Student: The target is a 4,5-dioxygenase from Lentisphaera, possibly just one domain of it: MNSSPRPINNYESYHAHVYFNDSTESLAQQIYTSIDKEFNFDLGRIHLKPVGPHTQWMFQVAFTANDFETFINWLESNRQDLSILIHPLSGDNYQDHSEHAQWLGQKLELDLKIFEH

The starting nanobody is: QVQLVESGGALVQPGGSLRLSCAASGFPVSEANLRWYRQAPGKEREWVAGMFLGNGLTSYEDSVKGRFTISRDDARNTVYLQMNSLKPEDTAVYYCNVREGGNYWGQGTQVTVSS

Structure prediction before any mutation:
């Protein structure tokens, strides 16, 4: 089932989180280096453990509204079965990772406790 | 403030070797994704090599793979590009690059491969 709605471009700045595990690490690395080669975006470190709200291994990509449609199309064409979170930088981290969160592929649970209080 | 200063560019014969250096300040090279780019006359700047945080992943453009090696020296806060088996098509200005809250470039260093 690939029924997640296509992400919509309602904000100015975004993070994408590409999730993977030990069996998909090679694909994630290929995507990571391809993003660095094809785009001029700020890439975070590759995390080989859950960090923050993220319940799987992941890396982060920062991008803007100007690149949204091009980058989302590229991600969909290259992610295969990987899940990708697209969230805005609205100033409210809880909402950005909950009601404003958008997904390519299967939605994953996030640990939102870090954003409470 | 982030600053990058490339050095080591020179005129060399085909088949020769060079090592480029990129002295960094304002951030530790051990905490950043590090890249080399090059720009030949009349062409767009192209990605050459990257060294990425996490697991020490490195990646290279196909035409330099096996000939070029990116590395770093954390004590000197310096990034290197070792270039072996140089070809005339490697002639370009070489730049190092980081994206540490912004997109930062050095001034570049000229490499010319000519007989």

Tutor: Every structure and binding outcome here is a computed prediction, untested by experiment.

Student: Numbering each chain sequentially, the first step is p.Asn55Ser in the binder's CDR2. What happens?

Tutor: It scores below the starting design. Asn55 only grazes the target's Glu25, Gln29, Ile46 and Leu48, yet the serine variant has no reliable placement. Such faint contacts don't explain the loss.

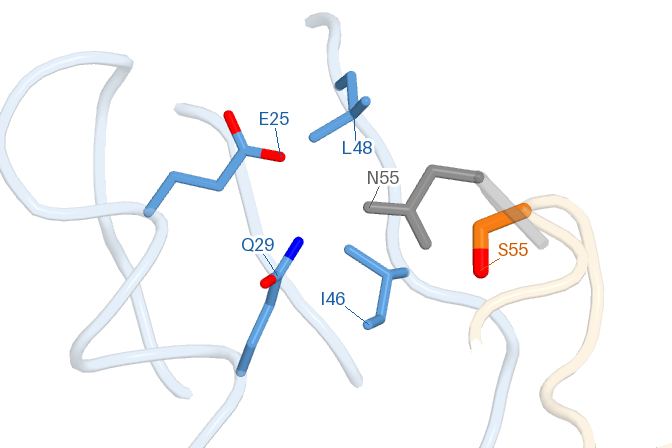
p.Asn55Ser overlaid on the earlier pose near Glu25, Gln29, Ile46 and Leu48, with the old side chain gray, the new one orange and target residues blue. These views use one predicted model apiece and draw its polar contacts as dashes; the text follows the consensus of the predictions, so the two can differ.

Student: What about p.Leu53Val, also in CDR2?

Tutor: That is predicted to bind more weakly than the start. Leu53 rests against Arg45 in a target loop, whereas valine yields no dependable pose. The shorter side chain may not reach the arginine's nonpolar stem.

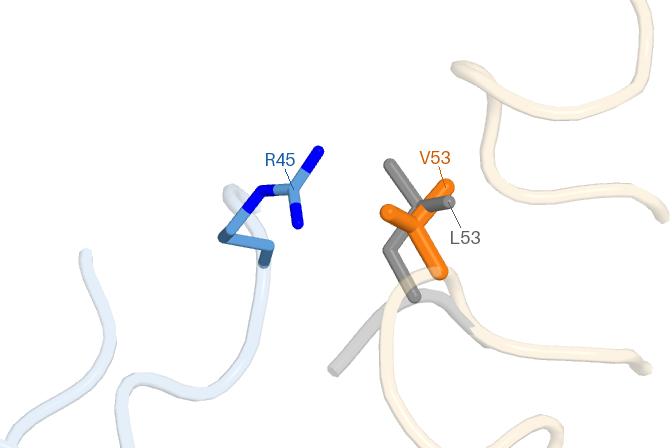
p.Leu53Val overlaid on the earlier pose beside the target's Arg45.

Student: And p.Leu53Pro?

Tutor: It also scores below the start, with its docking uncertain. Like valine, proline lacks leucine's reach toward the target's Arg45, and it constrains the backbone too.

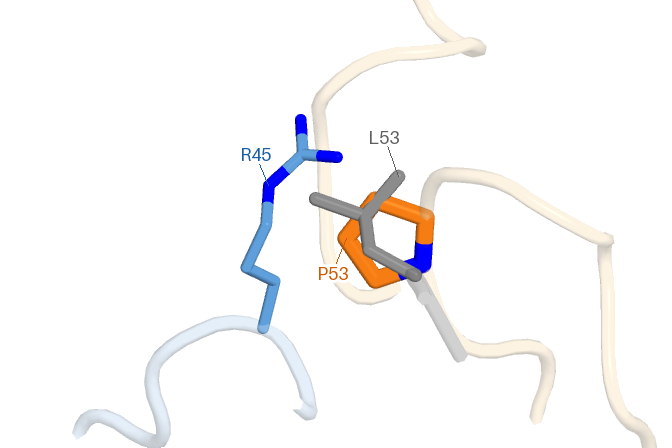
p.Leu53Pro overlaid on the earlier pose next to the target's Arg45.

Student: How does p.Arg35Tyr, in CDR1, fare?

Tutor: Predicted binding is weaker than the start's. Arg35 lies against Asp36 on the target's helix and forms a salt bridge with it. Tyrosine gives no trustworthy pose, plausibly because it has no positive charge to offer.

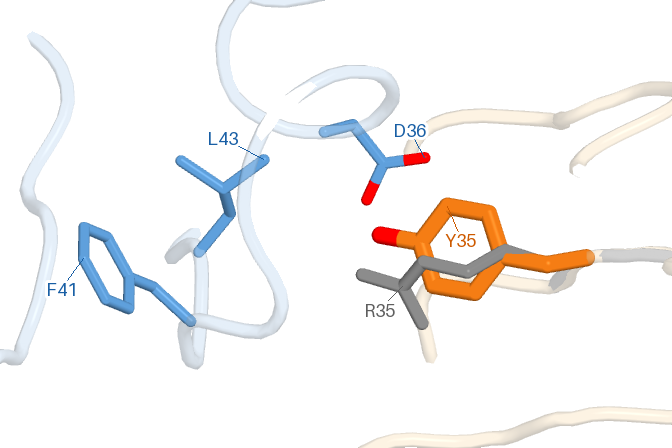
p.Arg35Tyr overlaid on the earlier pose, with the target's Asp36, Phe41 and Leu43.

Student: The next step combines p.Gly54Met in CDR2 with p.Arg99Tyr and p.Asn103Ala in CDR3.

Tutor: Together they score below the start, and the complex is unresolved. Arg99 normally makes a salt bridge to the target's Asp36 and hydrogen bonds to Asn40 and the Phe41 backbone. Gly54 only brushes the target's Arg45 and Ile46, as Asn103 does Asn40. Losing the arginine is a likely cost, but the changes can't be separated.

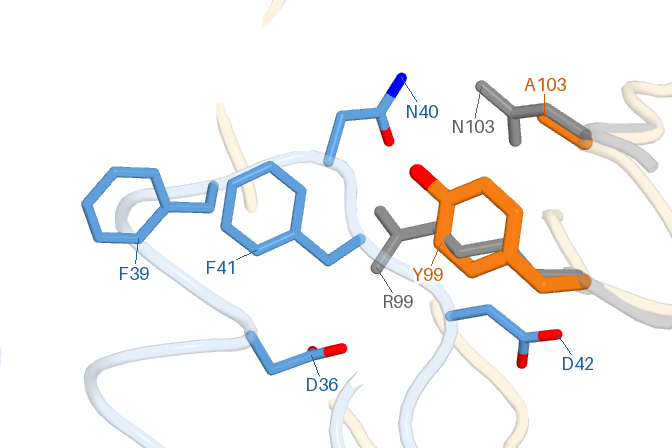
p.Arg99Tyr and p.Asn103Ala overlaid on the earlier pose, near the target's Asp36, Asn40 and Phe41.

Student: What does p.Arg35Asn do?

Tutor: It is predicted to bind more weakly than the start and finds no convincing placement. Neither tyrosine nor this small amide can replace the salt bridge to the target's Asp36, which suggests that hydrogen-bonding ability alone is insufficient here.

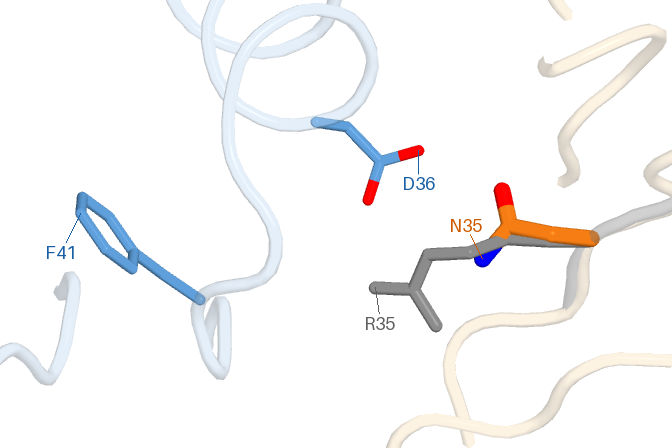
p.Arg35Asn overlaid on the earlier pose, with the target's Asp36 and Phe41.

Student: Now p.Gly54Arg, p.Leu57His and p.Ser59Tyr together, all in CDR2?

Tutor: The combination scores below the start. Originally Leu57 leans on the target's Gln29 and Thr33, and the binder's Ser59 also meets Thr33. The variant's pose is unreliable. Added bulk at 54 or 59, or polarity at 57, could be responsible.

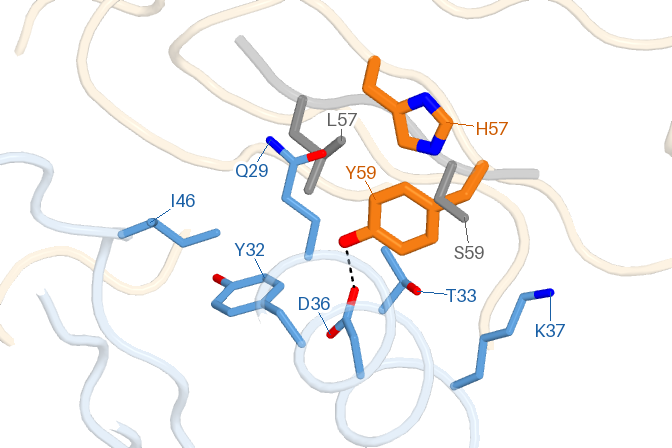
p.Ser59Tyr and p.Leu57His near the target's Gln29, Tyr32, Thr33 and Asp36.

Student: And p.Leu57Ser alone?

Tutor: It too falls below the starting design, which remains the current lead. No clear pose emerges. A small polar side chain probably cannot cover the target's Gln29 and Thr33 as leucine does.

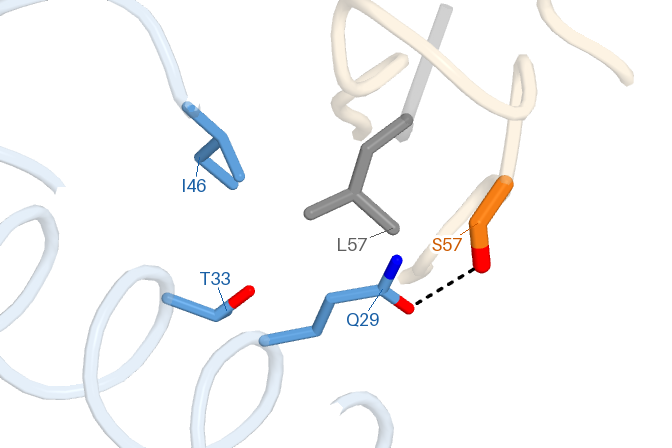
p.Leu57Ser with the target's Gln29, Thr33 and Ile46.

Student: What about p.Leu57Trp?

Tutor: This is predicted to bind more tightly and becomes the current lead. Tryptophan keeps the contact with the target's Gln29 and trades Thr33 for Tyr32 and Ile46, while the binder's framework Trp47 picks up Thr33. The broad ring seems to bridge the target's helix and neighbouring loop, covering nonpolar surface that leucine misses.

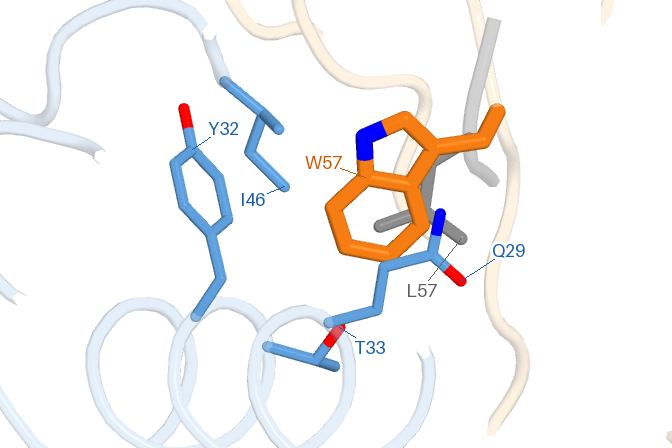
p.Leu57Trp among the target's Gln29, Tyr32, Thr33 and Ile46.

Student: With Trp57 carried forward, how does p.Arg99Leu do?

Tutor: It scores far below the current lead. There, Arg99 pairs with the charge of the target's Asp36 and hydrogen bonds to that residue's backbone and to Asn40. Leucine's side chain can do none of this, which likely explains why the docking becomes uncertain.

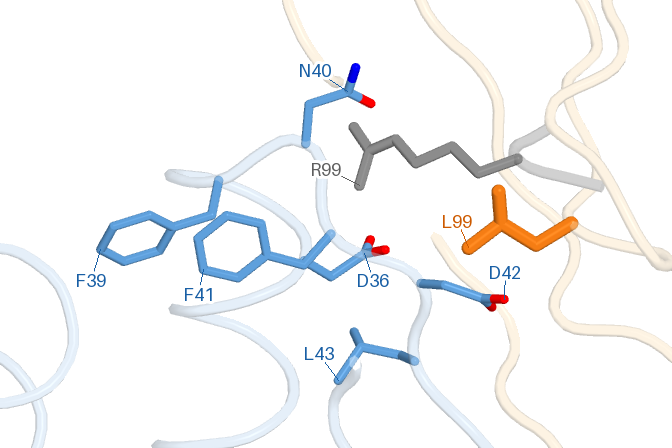
p.Arg99Leu near the target's Asp36, Asn40 and Phe41.

Student: And p.Gly54Trp?

Tutor: Predicted binding is much weaker than the current lead's, with no credible pose. Gly54 only skims the target's Arg45 and Ile46, so there is little contact to lose. A side chain may crowd that loop, or CDR2 may need glycine's backbone freedom.

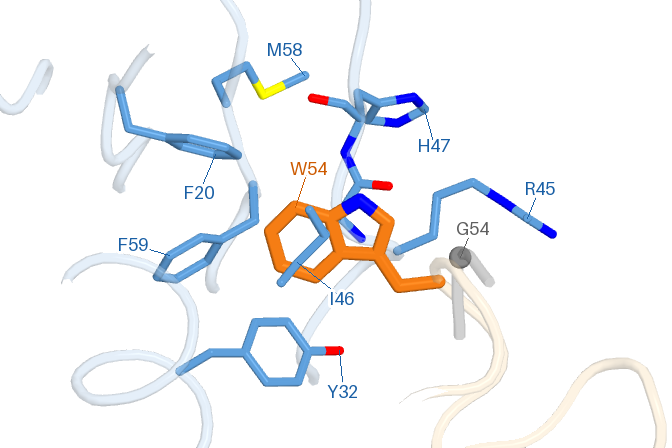
p.Gly54Trp overlaid on the earlier pose, with target residues including Tyr32, Arg45 and Ile46.

Student: What comes of p.Phe52Val in CDR2, with p.Gly54Asp and p.Asn103Ala?

Tutor: They score far below the current lead, and the placement is doubtful. Phe52 covers the target's Tyr32, Thr33 and Asp36, and Asn103 hydrogen bonds to Asn40 in this lead. The variant gives up that ring, that amide and the glycine at once, so no single change takes the blame.

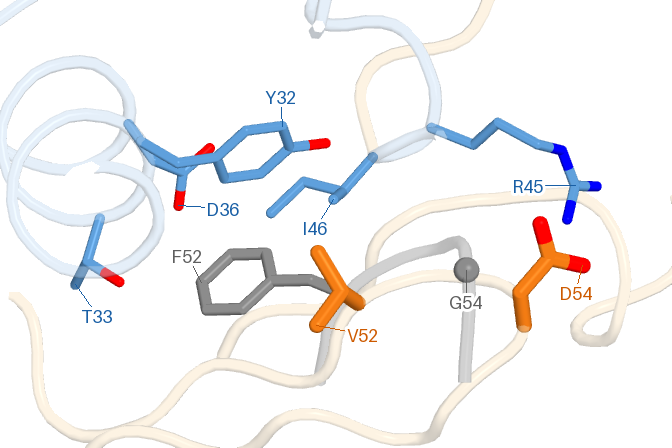
p.Phe52Val and p.Gly54Asp overlaid on the earlier pose, near the target's Tyr32, Asp36, Arg45 and Ile46.

Student: Next is p.Asn33Ile in CDR1, with p.Arg99Phe and p.Gly101Leu in CDR3.

Tutor: This set is predicted to bind far more weakly than the current lead and has no settled pose. Asn33 hydrogen bonds to the target's Tyr32 and Leu43 backbone, while Gly101 has no lasting contact. Nonpolar side chains can't supply the bonds of Asn33 or Arg99, a plausible but unisolated cause.

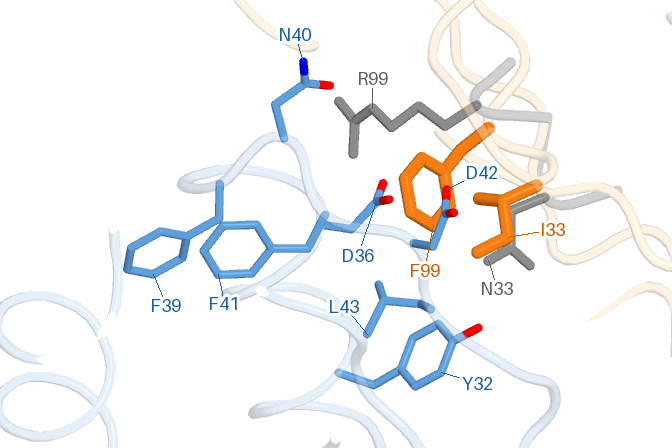
p.Arg99Phe and p.Asn33Ile overlaid on the earlier pose, near the target's Tyr32, Asp36, Asn40 and Leu43.

Student: What does p.Asn55Ser do on the current lead?

Tutor: This time it scores above the lead and is kept. Asn55 only just reaches the target's Leu48, whereas Ser55 sits against Ile46. The binder's Trp57 also gains contact with the target's Phe20 and Glu25, including a hydrogen bond to Glu25. Perhaps the smaller neighbour lets the ring settle in. The same change scores lower alongside Leu57, so its value appears to depend on the tryptophan.

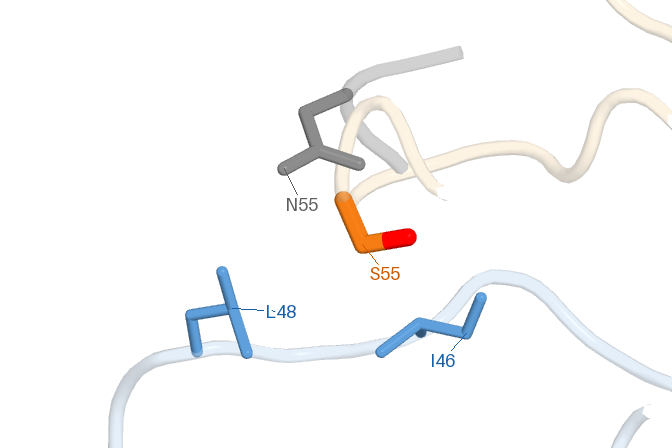
p.Asn55Ser beside the target's Ile46 and Leu48.

Student: Then p.Phe52Tyr, p.Gly56Asp and p.Thr58Ile together, all in CDR2?

Tutor: They are predicted to bind more tightly, giving a new current lead. Tyr52 keeps the ring contacts with the target's Tyr32 and Asp36 and adds a hydrogen bond to Asp36. Ile58 retains threonine's backbone hydrogen bond to the target's Gln29, and Trp57 now reaches the target's Phe59. Asp56, replacing a glycine with no steady contact, brings a negative charge near the target's Glu25, which looks unfavorable. All three carry forward, and the gain belongs to the set.

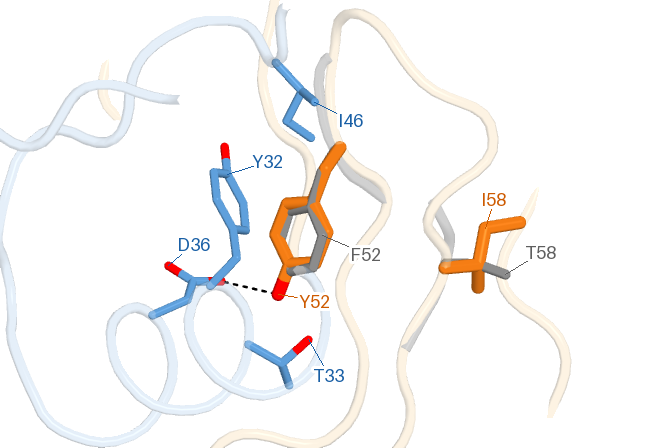
p.Phe52Tyr and p.Thr58Ile with the target's Tyr32, Thr33, Asp36 and Ile46.

Student: How does p.Trp57Asp compare?

Tutor: It scores far below the current lead, without a reliable pose. By now Trp57 nestles among the target's Phe20, Glu25, Ala28, Gln29, Tyr32, Ile46 and Phe59. Aspartate would leave this largely nonpolar pocket unfilled and swap the hydrogen bond to Glu25 for possible repulsion.

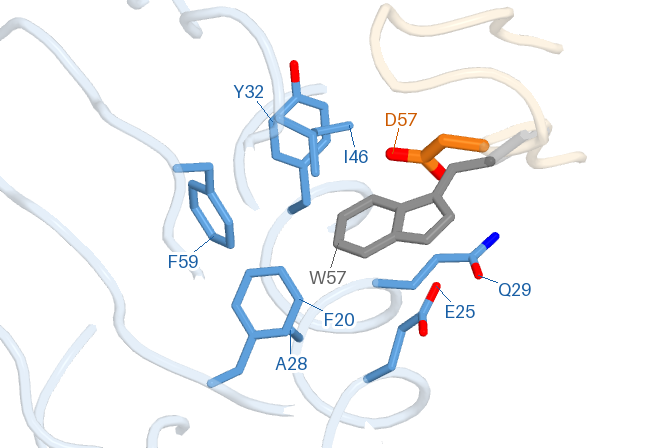
p.Trp57Asp overlaid on the earlier pose, among target residues including Phe20, Glu25, Tyr32, Ile46 and Phe59.

Student: And p.Tyr52Ile?

Tutor: Much weaker binding is predicted than for the current lead. Isoleucine still touches the target's Tyr32 and adds Ile46, but loses both the packing and the hydrogen bond with Asp36. Trp57 also loses the target's Phe59. Being nonpolar seems insufficient here without an aromatic ring's reach along the helix.

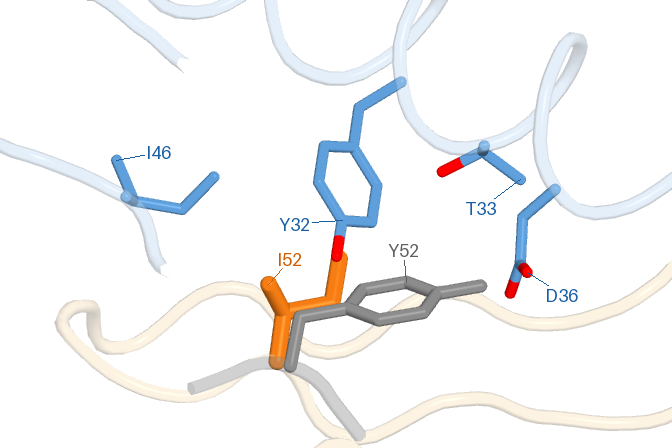
p.Tyr52Ile with the target's Tyr32, Thr33, Asp36 and Ile46.

Student: What about p.Gly54Ala?

Tutor: That scores far below the current lead, and its pose is uncertain. Glycine's slight contacts with the target's Arg45, Ile46 and Leu48 don't account for it. Since even a methyl group is costly, I infer a very tight fit or a backbone shape that favors glycine.

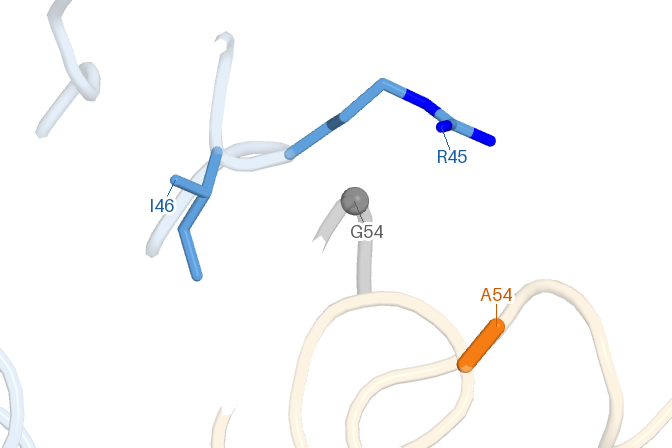
p.Gly54Ala overlaid on the earlier pose beside the target's Arg45 and Ile46.

Student: Which design is best overall?

Tutor: The one carrying p.Phe52Tyr, p.Asn55Ser, p.Gly56Asp, p.Leu57Trp and p.Thr58Ile. It is predicted to bind far more tightly than the start, with a confidently modelled interface: QVQLVESGGALVQPGGSLRLSCAASGFPVSEANLRWYRQAPGKEREWVAGMYLGSDWISYEDSVKGRFTISRDDARNTVYLQMNSLKPEDTAVYYCNVREGGNYWGQGTQVTVSS

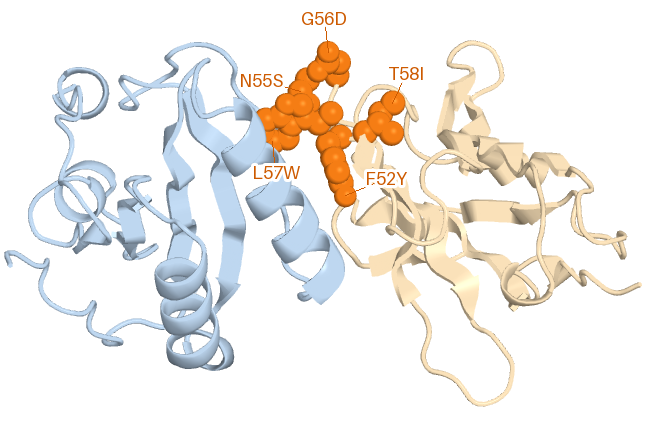
The whole final complex, with the target pale blue, the binder pale orange and side chains that differ from the start as orange spheres.

Student: So what does this target want from a binder?

Tutor: The predictions favor a large aromatic at binder position 57, where tryptophan fills the pocket around the target's Phe20, Tyr32, Ile46 and Phe59, with serine at 55 once that ring is present. They also favor polar partners around the target's Asp36: arginines at 35 and 99 for salt bridges, and Trp47 and an aromatic at 52 along the helix. Tyr52 adds a hydrogen bond, though its advantage over phenylalanine isn't isolated.

Along the target's loop, the binder's Asn33 bonds to the Leu43 backbone, while Leu53 rests on Arg45 and pairs backbones with Ile46. On the helix, the binder's Ser59 hydrogen bonds to Gln29 and Thr33, and its Glu61 forms a salt bridge with Lys37.

The predictions disfavor neutral replacements for either arginine, small polar or acidic residues at 57, shorter side chains at 53 and loss of the ring at 52. At 54, every replacement tried belongs to a lower-scoring design, so they favor leaving the glycine in place.